Nanobody variants against a Vibrio acyltransferase

Target sequence: MNIHKIKSLITLKLFNKLRFKSTAKVNISPFAKLRGCRIQIQGKNNTLTIEANTYLKNTCIEIVGNNCQVHIGHHVHIGDDCYLSAREAGTILSIGNHTCLSRNVKLMTSDGHDILKDGVRINQAKSIKVGQSVWITDNVTVLKGVTVGDGAILGINSTVTKSVGEKEVAVGNPAKIVTDNIEWKASLTY

Starting nanobody (VHH) sequence: EVQLVESGGGLVQPGGSLRLSCAASGVTFRVLTMGWFRQAPGKGREFVATHLDPDDPDRTNYADSVKGRFTISRDNAGNSVYLQMNSLRAEDTAVYYCLFQARPTDYYGDPKNYWGQGTQVTVSS

This is the structural model for those sequences.
Amino acid sequence: MNIHKIKSLITLKLFNKLRFKSTAKVNISPFAKLRGCRIQIQGKNNTLTIEANTYLKNTCIEIVGNNCQVHIGHHVHIGDDCYLSAREAGTILSIGNHTCLSRNVKLMTSDGHDILKDGVRINQAKSIKVGQSVWITDNVTVLKGVTVGDGAILGINSTVTKSVGEKEVAVGNPAKIVTDNIEWKASLTY
Amino acid sequence: EVQLVESGGGLVQPGGSLRLSCAASGVTFRVLTMGWFRQAPGKGREFVATHLDPDDPDRTNYADSVKGRFTISRDNAGNSVYLQMNSLRAEDTAVYYCLFQARPTDYYGDPKNYWGQGTQVTVSS
């Protein structure tokens, strides 16, 4: 274990609550910043990757299952009270580069319980893919199996149950496409 | 192409036992649910037993009519599912179909159902 990895781990433990009770593969860039986060990884062969210049504040990451992955690209911002969950067998939760999650955003690959119809599960866990340069606003929930195309916007308080295309804006509960071919800018307005 | 073949059916007296087997070929997907359904003459297909998860042997479900008499098991390496049927009754007479649920090649799609051709079980004195 090299000195950079040791120093990065110490910094992570100082500012965050970490519970790794498995053979987890944890690859967090020394140039990523995590403050006030809770990270729980349980089960077998689960992976967490967080790339450089990414900032997570007061966010919960849960990876519980076997062969599950959470992958967060570079230059990603995730604000307060977000919940990122990859559960069950082999689900992947990925967030592309330059994507911004505001506050209280929930991304969940599993419902956490079986819903059965005639003995057959109808709510199988499914992966979530958020593309690059996506803006997910406050209080959005993204359900299992959803893909969000590059440059899309998920509007405040939305429940996203179906995939959203590139540069589309989805709003509502359930979310529906309200416009497309947009651009958003990461720079703050005053 | 995925093909499912059931075997082990036959004629048996009430109180007897049979073991059904179902093997899949052409499977290139991770199989999630494996299960058994049955269809009596003039009736719709009904649930018998399912094994929901390749990684958790305890996630099994049974129709009330077969609890305590039937046991489902699976072999993930062989892509096979089994149904041990004990204490058979006349009302268990049906064509038994195996079911596999599998996801497409990626993890984002809905699972697909694959059905076998069926094997006849007849319980009669």
């Amino acid at each position: 274990m090299n000195i950079h990895k040791i120093k990065s781990l110490i910094t992570l433990k100082l500012f965050n609550k970490l519970r790794f009770k498995s053979t987890a593969k944890v690859n967090i860039s020394p140039f990523a910043k995590l403050r006030g986060c809770r990270i729980q990884i349980q089960g077998k062969n689960n992976t967490l990757t967080i790339e450089a210049n990414t900032y997570l504040k007061n966010t919960c990451i849960e990876i519980v299952g076997n062969n599950c992955q959470v992958h967060i690209g570079h230059h990603v911002h995730i604000g307060d009270d977000c919940y990122l969950s990859a559960r069950e067998a082999g689900t992947i939760l990925s967030i592309g580069n330059h994507t911004c999650l505001s506050r209280n955003v929930k991304l969940m690959t599993s419902d956490g319980h079986d819903i059965l119809k005639d003995g057959v599960r109808i709510n199988q866990a499914k992966s979530i893919k958020v593309g690059q340069s996506v803006w997910i606003t406050d209080n959005v929930t993204v359900l299992k199996g959803v893909t969000v195309g590059d440059g899309a916007i998920l509007g405040i308080n939305s429940t996203v149950t179906k995939s959203v295309g590139e540069k589309e804006v989805a709003v509502g509960n359930p979310a529906k496409i309200v416009t497309d071919n947009i651009e958003w800018k990461a720079s703050l307005t005053y | 192409e995925v093909q499912l073949v059931e075997s082990g059916g036959g004629l048996v007296q009430p109180g007897g036992s049979l073991r059904l087997s179902c093997a899949a070929s052409g499977v290139t997907f991770r199989v999630l649910t494996m299960g058994w359904f049955r269809q009596a003459p003039g009736k719709g297909r009904e649930f018998v037993a399912t094994h929901l998860d390749p990684d958790d042997p305890d996630r099994t479900n049974y129709a009330d009519s077969v609890k305590g008499r039937f046991t489902i098991s699976r072999d993930n390496a062989g892509n096979s599912v089994y149904l041990q049927m004990n204490s058979l009754r006349a009302e268990d007479t049906a064509v038994y179909y195996c079911l596999f649920q599998a996801r497409p090649t990626d993890y984002y799609g809905d699972p697909k159902n694959y059905w076998g051709q069926g094997t006849q079980v007849t319980v009669s004195s």

The site on the acyltransferase consists mainly of loop residues: A89 and G90, much of the stretch from D114 to S127, and G145 and T147. Strand residues N66, T91, I92, I128 and K129 complete it. The starting nanobody meets this surface with all three CDRs and with framework residues F37 and F47. Numbering is sequential along each chain and follows no antibody scheme. All structures here are computed models, so every effect on binding is a prediction, not a measurement.

Variant 1. R103A, in CDR3, ranks lower than the starting design. The arginine only grazes target A89 and A125, and the alanine makes no lasting contact. The hydrogen bond from binder T33 to target Q124 also disappears. The long side chain may support the interface more than its light contacts suggest, and the mutation is dropped.

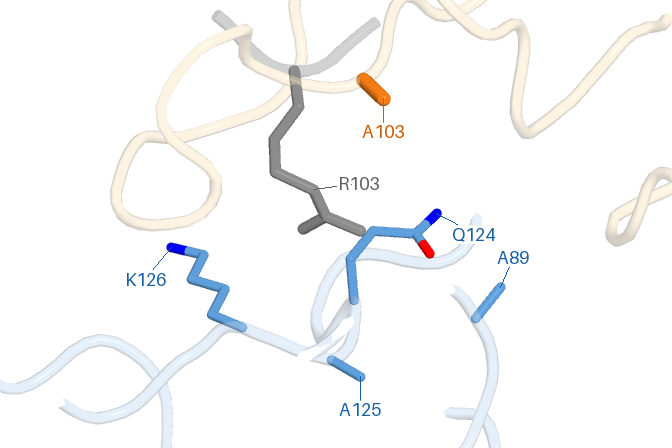
R103A beside target A89, Q124, A125 and K126, with the old side chain in gray, the new one in orange and target residues in blue. Here and below, any dashes link polar atoms that lie close in one sampled model; the text goes by what most predictions agree on, which may be fewer bonds.

Variant 2. R103P also ranks below the starting design. In place of the arginine's light contact with target A89 and A125, there is no reliably modeled binding arrangement to inspect. Proline restricts the backbone, but since alanine also fares poorly, the loss of arginine is the simpler explanation. R103 stays.

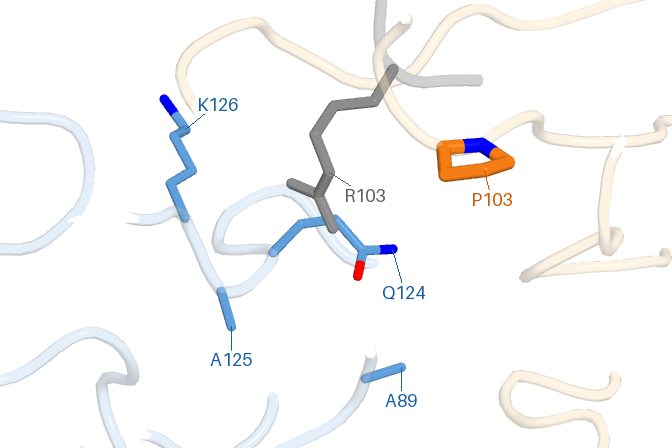
R103P with target A89, Q124, A125 and K126.

Variant 3. With T33Y, in CDR1, the design ranks far lower. The threonine hydrogen-bonds to target Q124, whereas the tyrosine variant cannot be placed on the target with confidence. Both side chains carry a hydroxyl, but tyrosine holds it much farther out on a bulky ring, which probably does not fit here. T33 is retained.

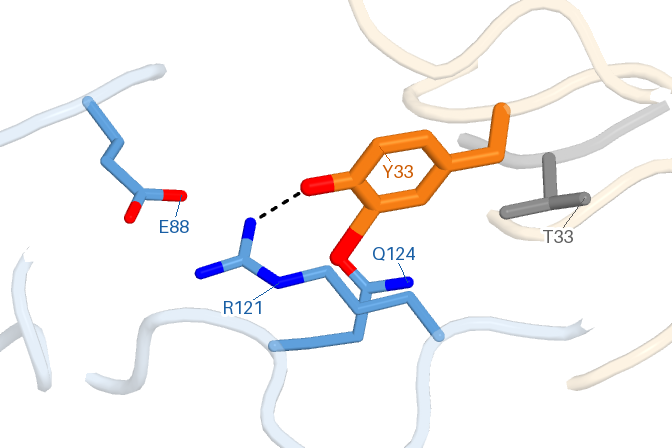
T33Y with target E88, R121 and Q124.

Variant 4. Q101Y, in CDR3, ranks far below the starting design. The glutamine brushes target V120, R121 and Q124, and its replacement leaves the modeled complex uncertain. Light contact need not mean spare room: a rigid ring may crowd a space that a flexible amide can occupy. The mutation is discarded.

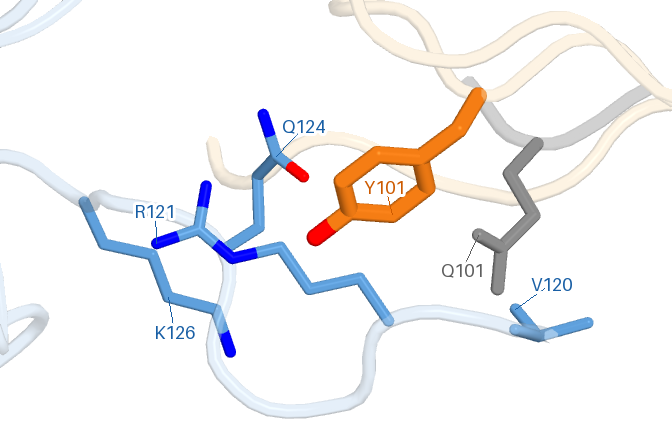
Q101Y with target V120, R121, Q124 and K126.

Variant 5. R59S, in CDR2, gives a much lower ranking. The arginine forms a salt bridge with target D114 while lying near the like charge of target R121. Serine removes both the attraction and the possible repulsion, and no dependable complex emerges. The salt bridge apparently outweighs the cost of the neighboring charge, and R59 is kept.

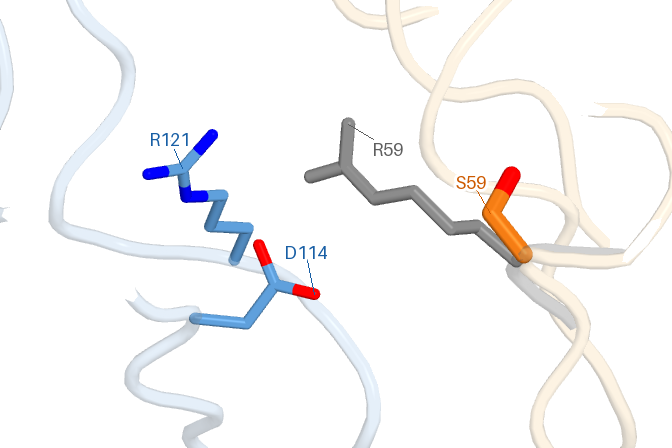
R59S with target D114 and R121.

Variant 6. Together, T50N in CDR2 and Y108N and D110N in CDR3 rank lower than the starting design. Beforehand, T50 hydrogen-bonds to the backbone of target G119, Y108 rests against target S127, I128 and K129, and D110 forms a salt bridge with target K126. The asparagines change the shape of the first residue, remove the ring of the second and neutralize the third. Their contacts are too uncertain to describe, and no single mutation can be blamed. None is kept.

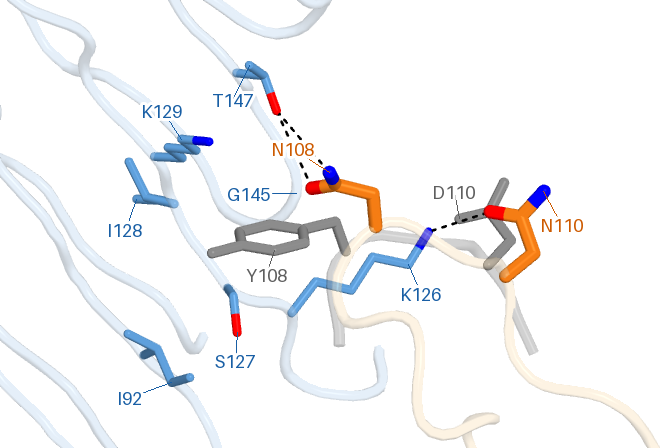
Y108N and D110N with target I92, K126, S127, I128, K129, G145 and T147.

Variant 7. Y107L, in CDR3, ranks about level with the starting design. Leucine loses the tyrosine's contact with target G90 but preserves the backbone-to-backbone hydrogen bond with target S127. That bond needs no particular side chain, which may explain the tolerance. The starting design remains the best design so far.

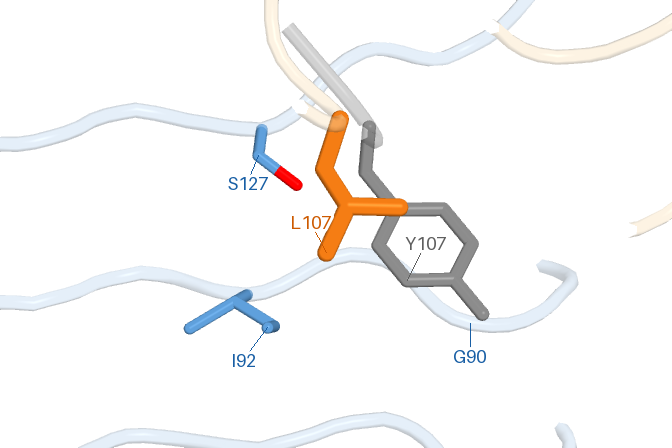
Y107L with target G90, I92 and S127.

Variant 8. Y107W likewise leaves the ranking essentially unchanged. Tryptophan keeps the backbone bond to target S127 and the contact with target G90, and its larger ring also reaches target A89. Taken with the leucine result, this suggests that nonpolar contact at position 107 counts for little. The mutation is not adopted.

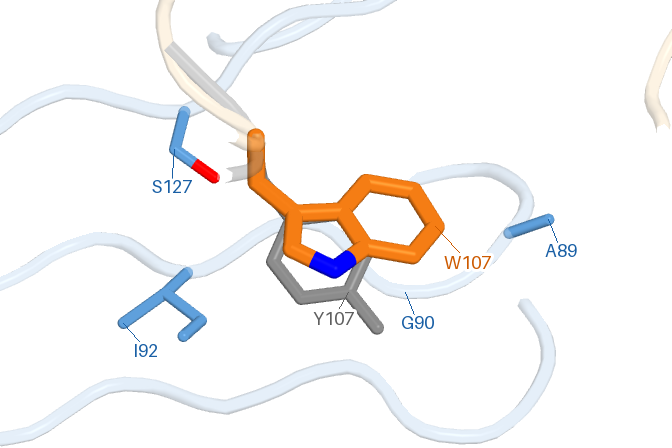
Y107W with target A89, G90, I92 and S127.

Variant 9. P104G, in CDR3, ranks higher than the starting design. Neither proline nor glycine holds a consistent contact with the target, and the hydrogen bond from binder T33 to target Q124 is lost, so the contacts do not explain the gain. Glycine may let the loop take a shape that proline forbids. This variant becomes the best design so far, and later mutations build on it.

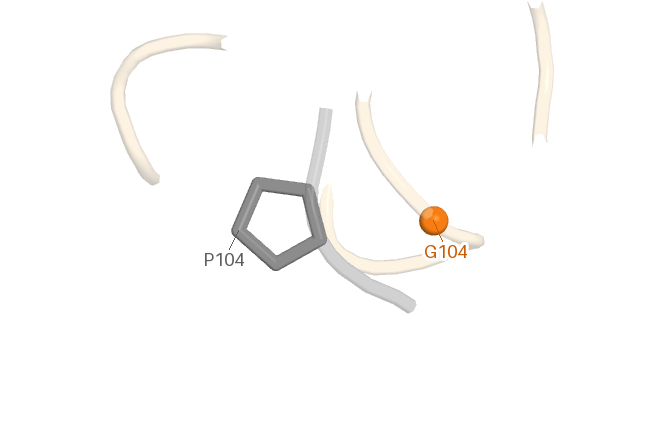
P104G, with no target residue near enough to be drawn.

Variant 10. D55S, in CDR2, ranks about the same as the best design so far. The aspartate hydrogen-bonds to target N66, while the shorter serine makes no persistent contact. The bond therefore seems to add little in this design, perhaps because water can satisfy both partners equally well. D55 stays.

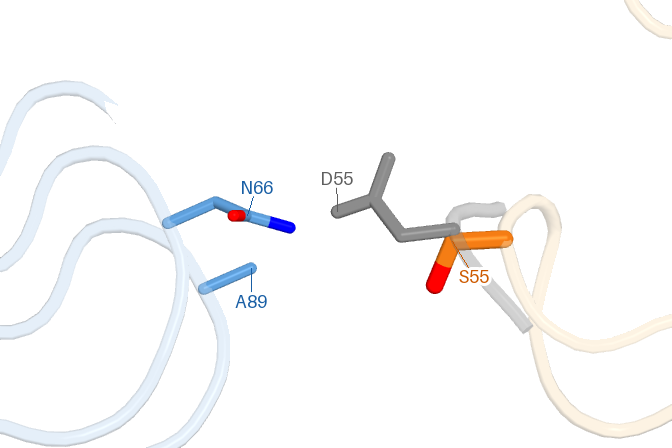
D55S with target N66 and A89.

Variant 11. The CDR3 combination T105P, Y107T and Y108T ranks above the best design so far. Position 105 has no stable target contact before or after. T107 gives up the tyrosine's contact with target G90, keeps the backbone bond to target S127 and adds a second hydrogen bond to that residue. T108 still lies against target S127 and K129, but exchanges target I128 for G145 and T147. Elsewhere, binder R30 gains contact with target A89, binder T33 recovers its bond to target Q124, and binder R103 hydrogen-bonds to the backbone of target A89. Smaller polar side chains and a stiffening proline may seat the loop better, although their separate effects are unknown. All three are carried forward.

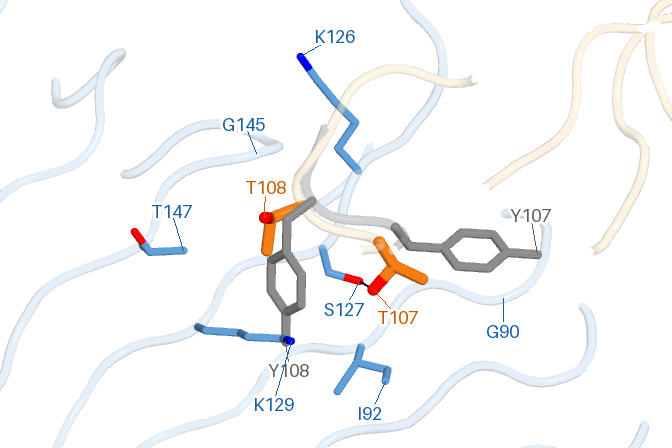
Y107T and Y108T with target G90, I92, K126, S127, K129, G145 and T147.

Variant 12. T108S neither raises nor lowers the ranking appreciably. Lacking threonine's methyl group, serine stays against target S127 and G145 but loses target K129 and T147. Meanwhile, binder D106 gains a salt bridge with target K129. The changes may offset each other, or both may be minor. T108 is retained.

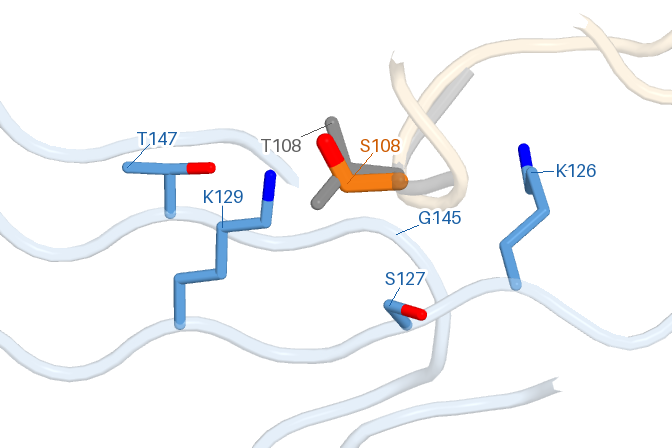
T108S with target K126, S127, K129, G145 and T147.

Variant 13. With R30T, in CDR1, the design ranks higher. The arginine lies against target N67 and A89, whereas threonine only skims A89. The reduced contact does not itself account for the improvement, though a short side chain may spare the cost of confining a long, charged one where it has no salt-bridge partner. This variant is the new best design so far.

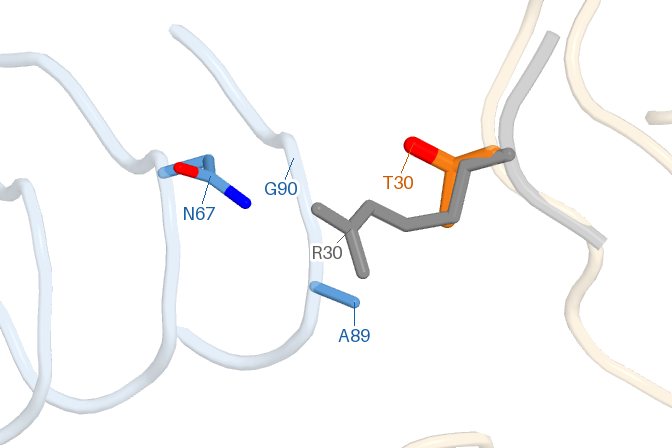
R30T with target N67, A89 and G90.

Variant 14. R103P, now made in the improved design, ranks far lower. Here the arginine hydrogen-bonds to the backbone of target A89 and A125. Proline has no hydrogen-bond donor and makes no lasting target contact, and binder D55 also loses its packing against target N66. Along with the earlier alanine and proline results, this suggests that arginine's reach and donor groups help anchor CDR3. R103 is kept.

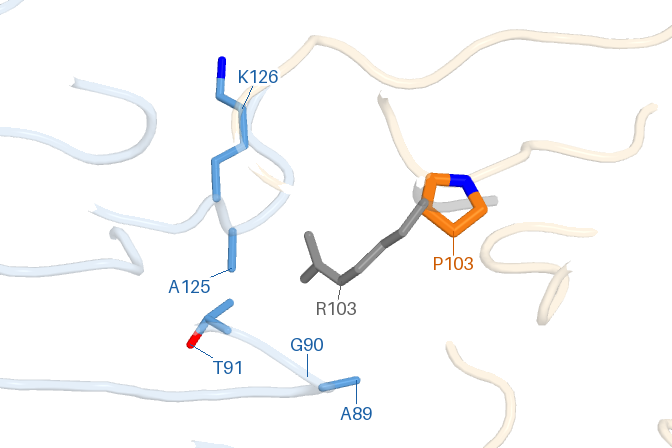
R103P with target A89, G90, T91, A125 and K126.

Variant 15. D55L in CDR2, combined with L99Y and D110G in CDR3, ranks below the best design so far. L55 trades the hydrogen bond to target N66 for packing against target G65, N66 and E88. Y99 presses against target V120, which the leucine only brushed. G110 loses the salt bridge with target K126 and retains just a faint contact. The added packing may fail to repay the lost charge pair, but no mutation is tested alone. All three are dropped.

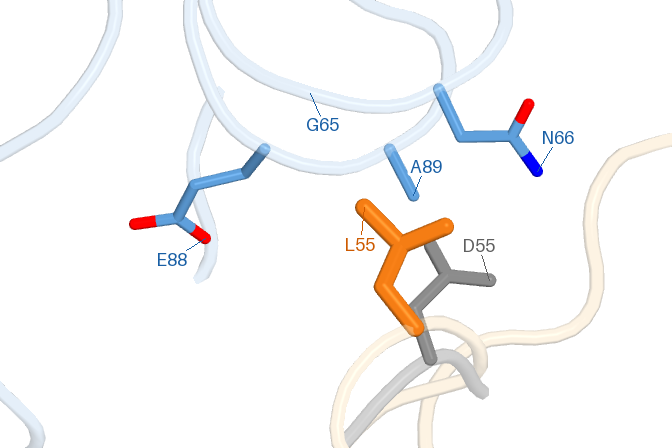
D55L with target G65, N66, E88 and A89.

The best design overall is variant 13, which carries R30T, P104G, T105P, Y107T and Y108T. It ranks far higher than the starting design, and its interface is predicted with confidence.

Final nanobody sequence: EVQLVESGGGLVQPGGSLRLSCAASGVTFTVLTMGWFRQAPGKGREFVATHLDPDDPDRTNYADSVKGRFTISRDNAGNSVYLQMNSLRAEDTAVYYCLFQARGPDTTGDPKNYWGQGTQVTVSS

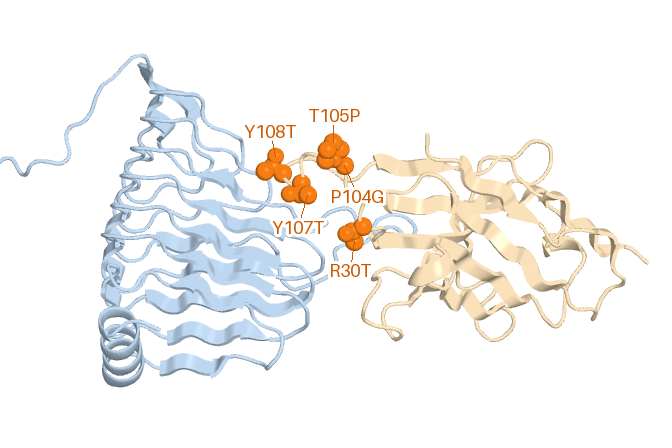
The whole final complex, with the target in pale blue, the binder in pale orange and side chains that differ from the start as orange spheres.

For this target, the predictions favor a set of well-placed polar side chains. The clearest cases are binder R59, paired with target D114, and binder R103, which reaches the backbone of target A89 and A125. Binder T33 and Q101 both hydrogen-bond to target Q124 in the final model, and modest polar residues seem to suit these positions. Binder T50, bonded to the backbone of target G119, and D110, paired with target K126, also appear worth keeping, although they change only in lower-ranking combinations.

Nonpolar residues surround these bonds: binder F37 meets target V120, F47 meets target D118 and G119, L52 meets target D114 and L116, P54 meets target A89, and L32 and P111 meet target Q124. None of these is varied, so their importance rests on the modeled contacts alone.

In CDR3, the predictions favor glycine at 104 and, as a group, proline at 105 with threonines at 107 and 108. Position 107 keeps its backbone bond to target S127 with every side chain tried, and 108 accepts serine in place of threonine. Threonine is preferred to arginine at binder position 30, and serine is tolerated at 55. The predictions argue against tyrosine at 33 or 101, against giving up the arginine at 59 or 103, and against assuming that more contact alone makes a better design.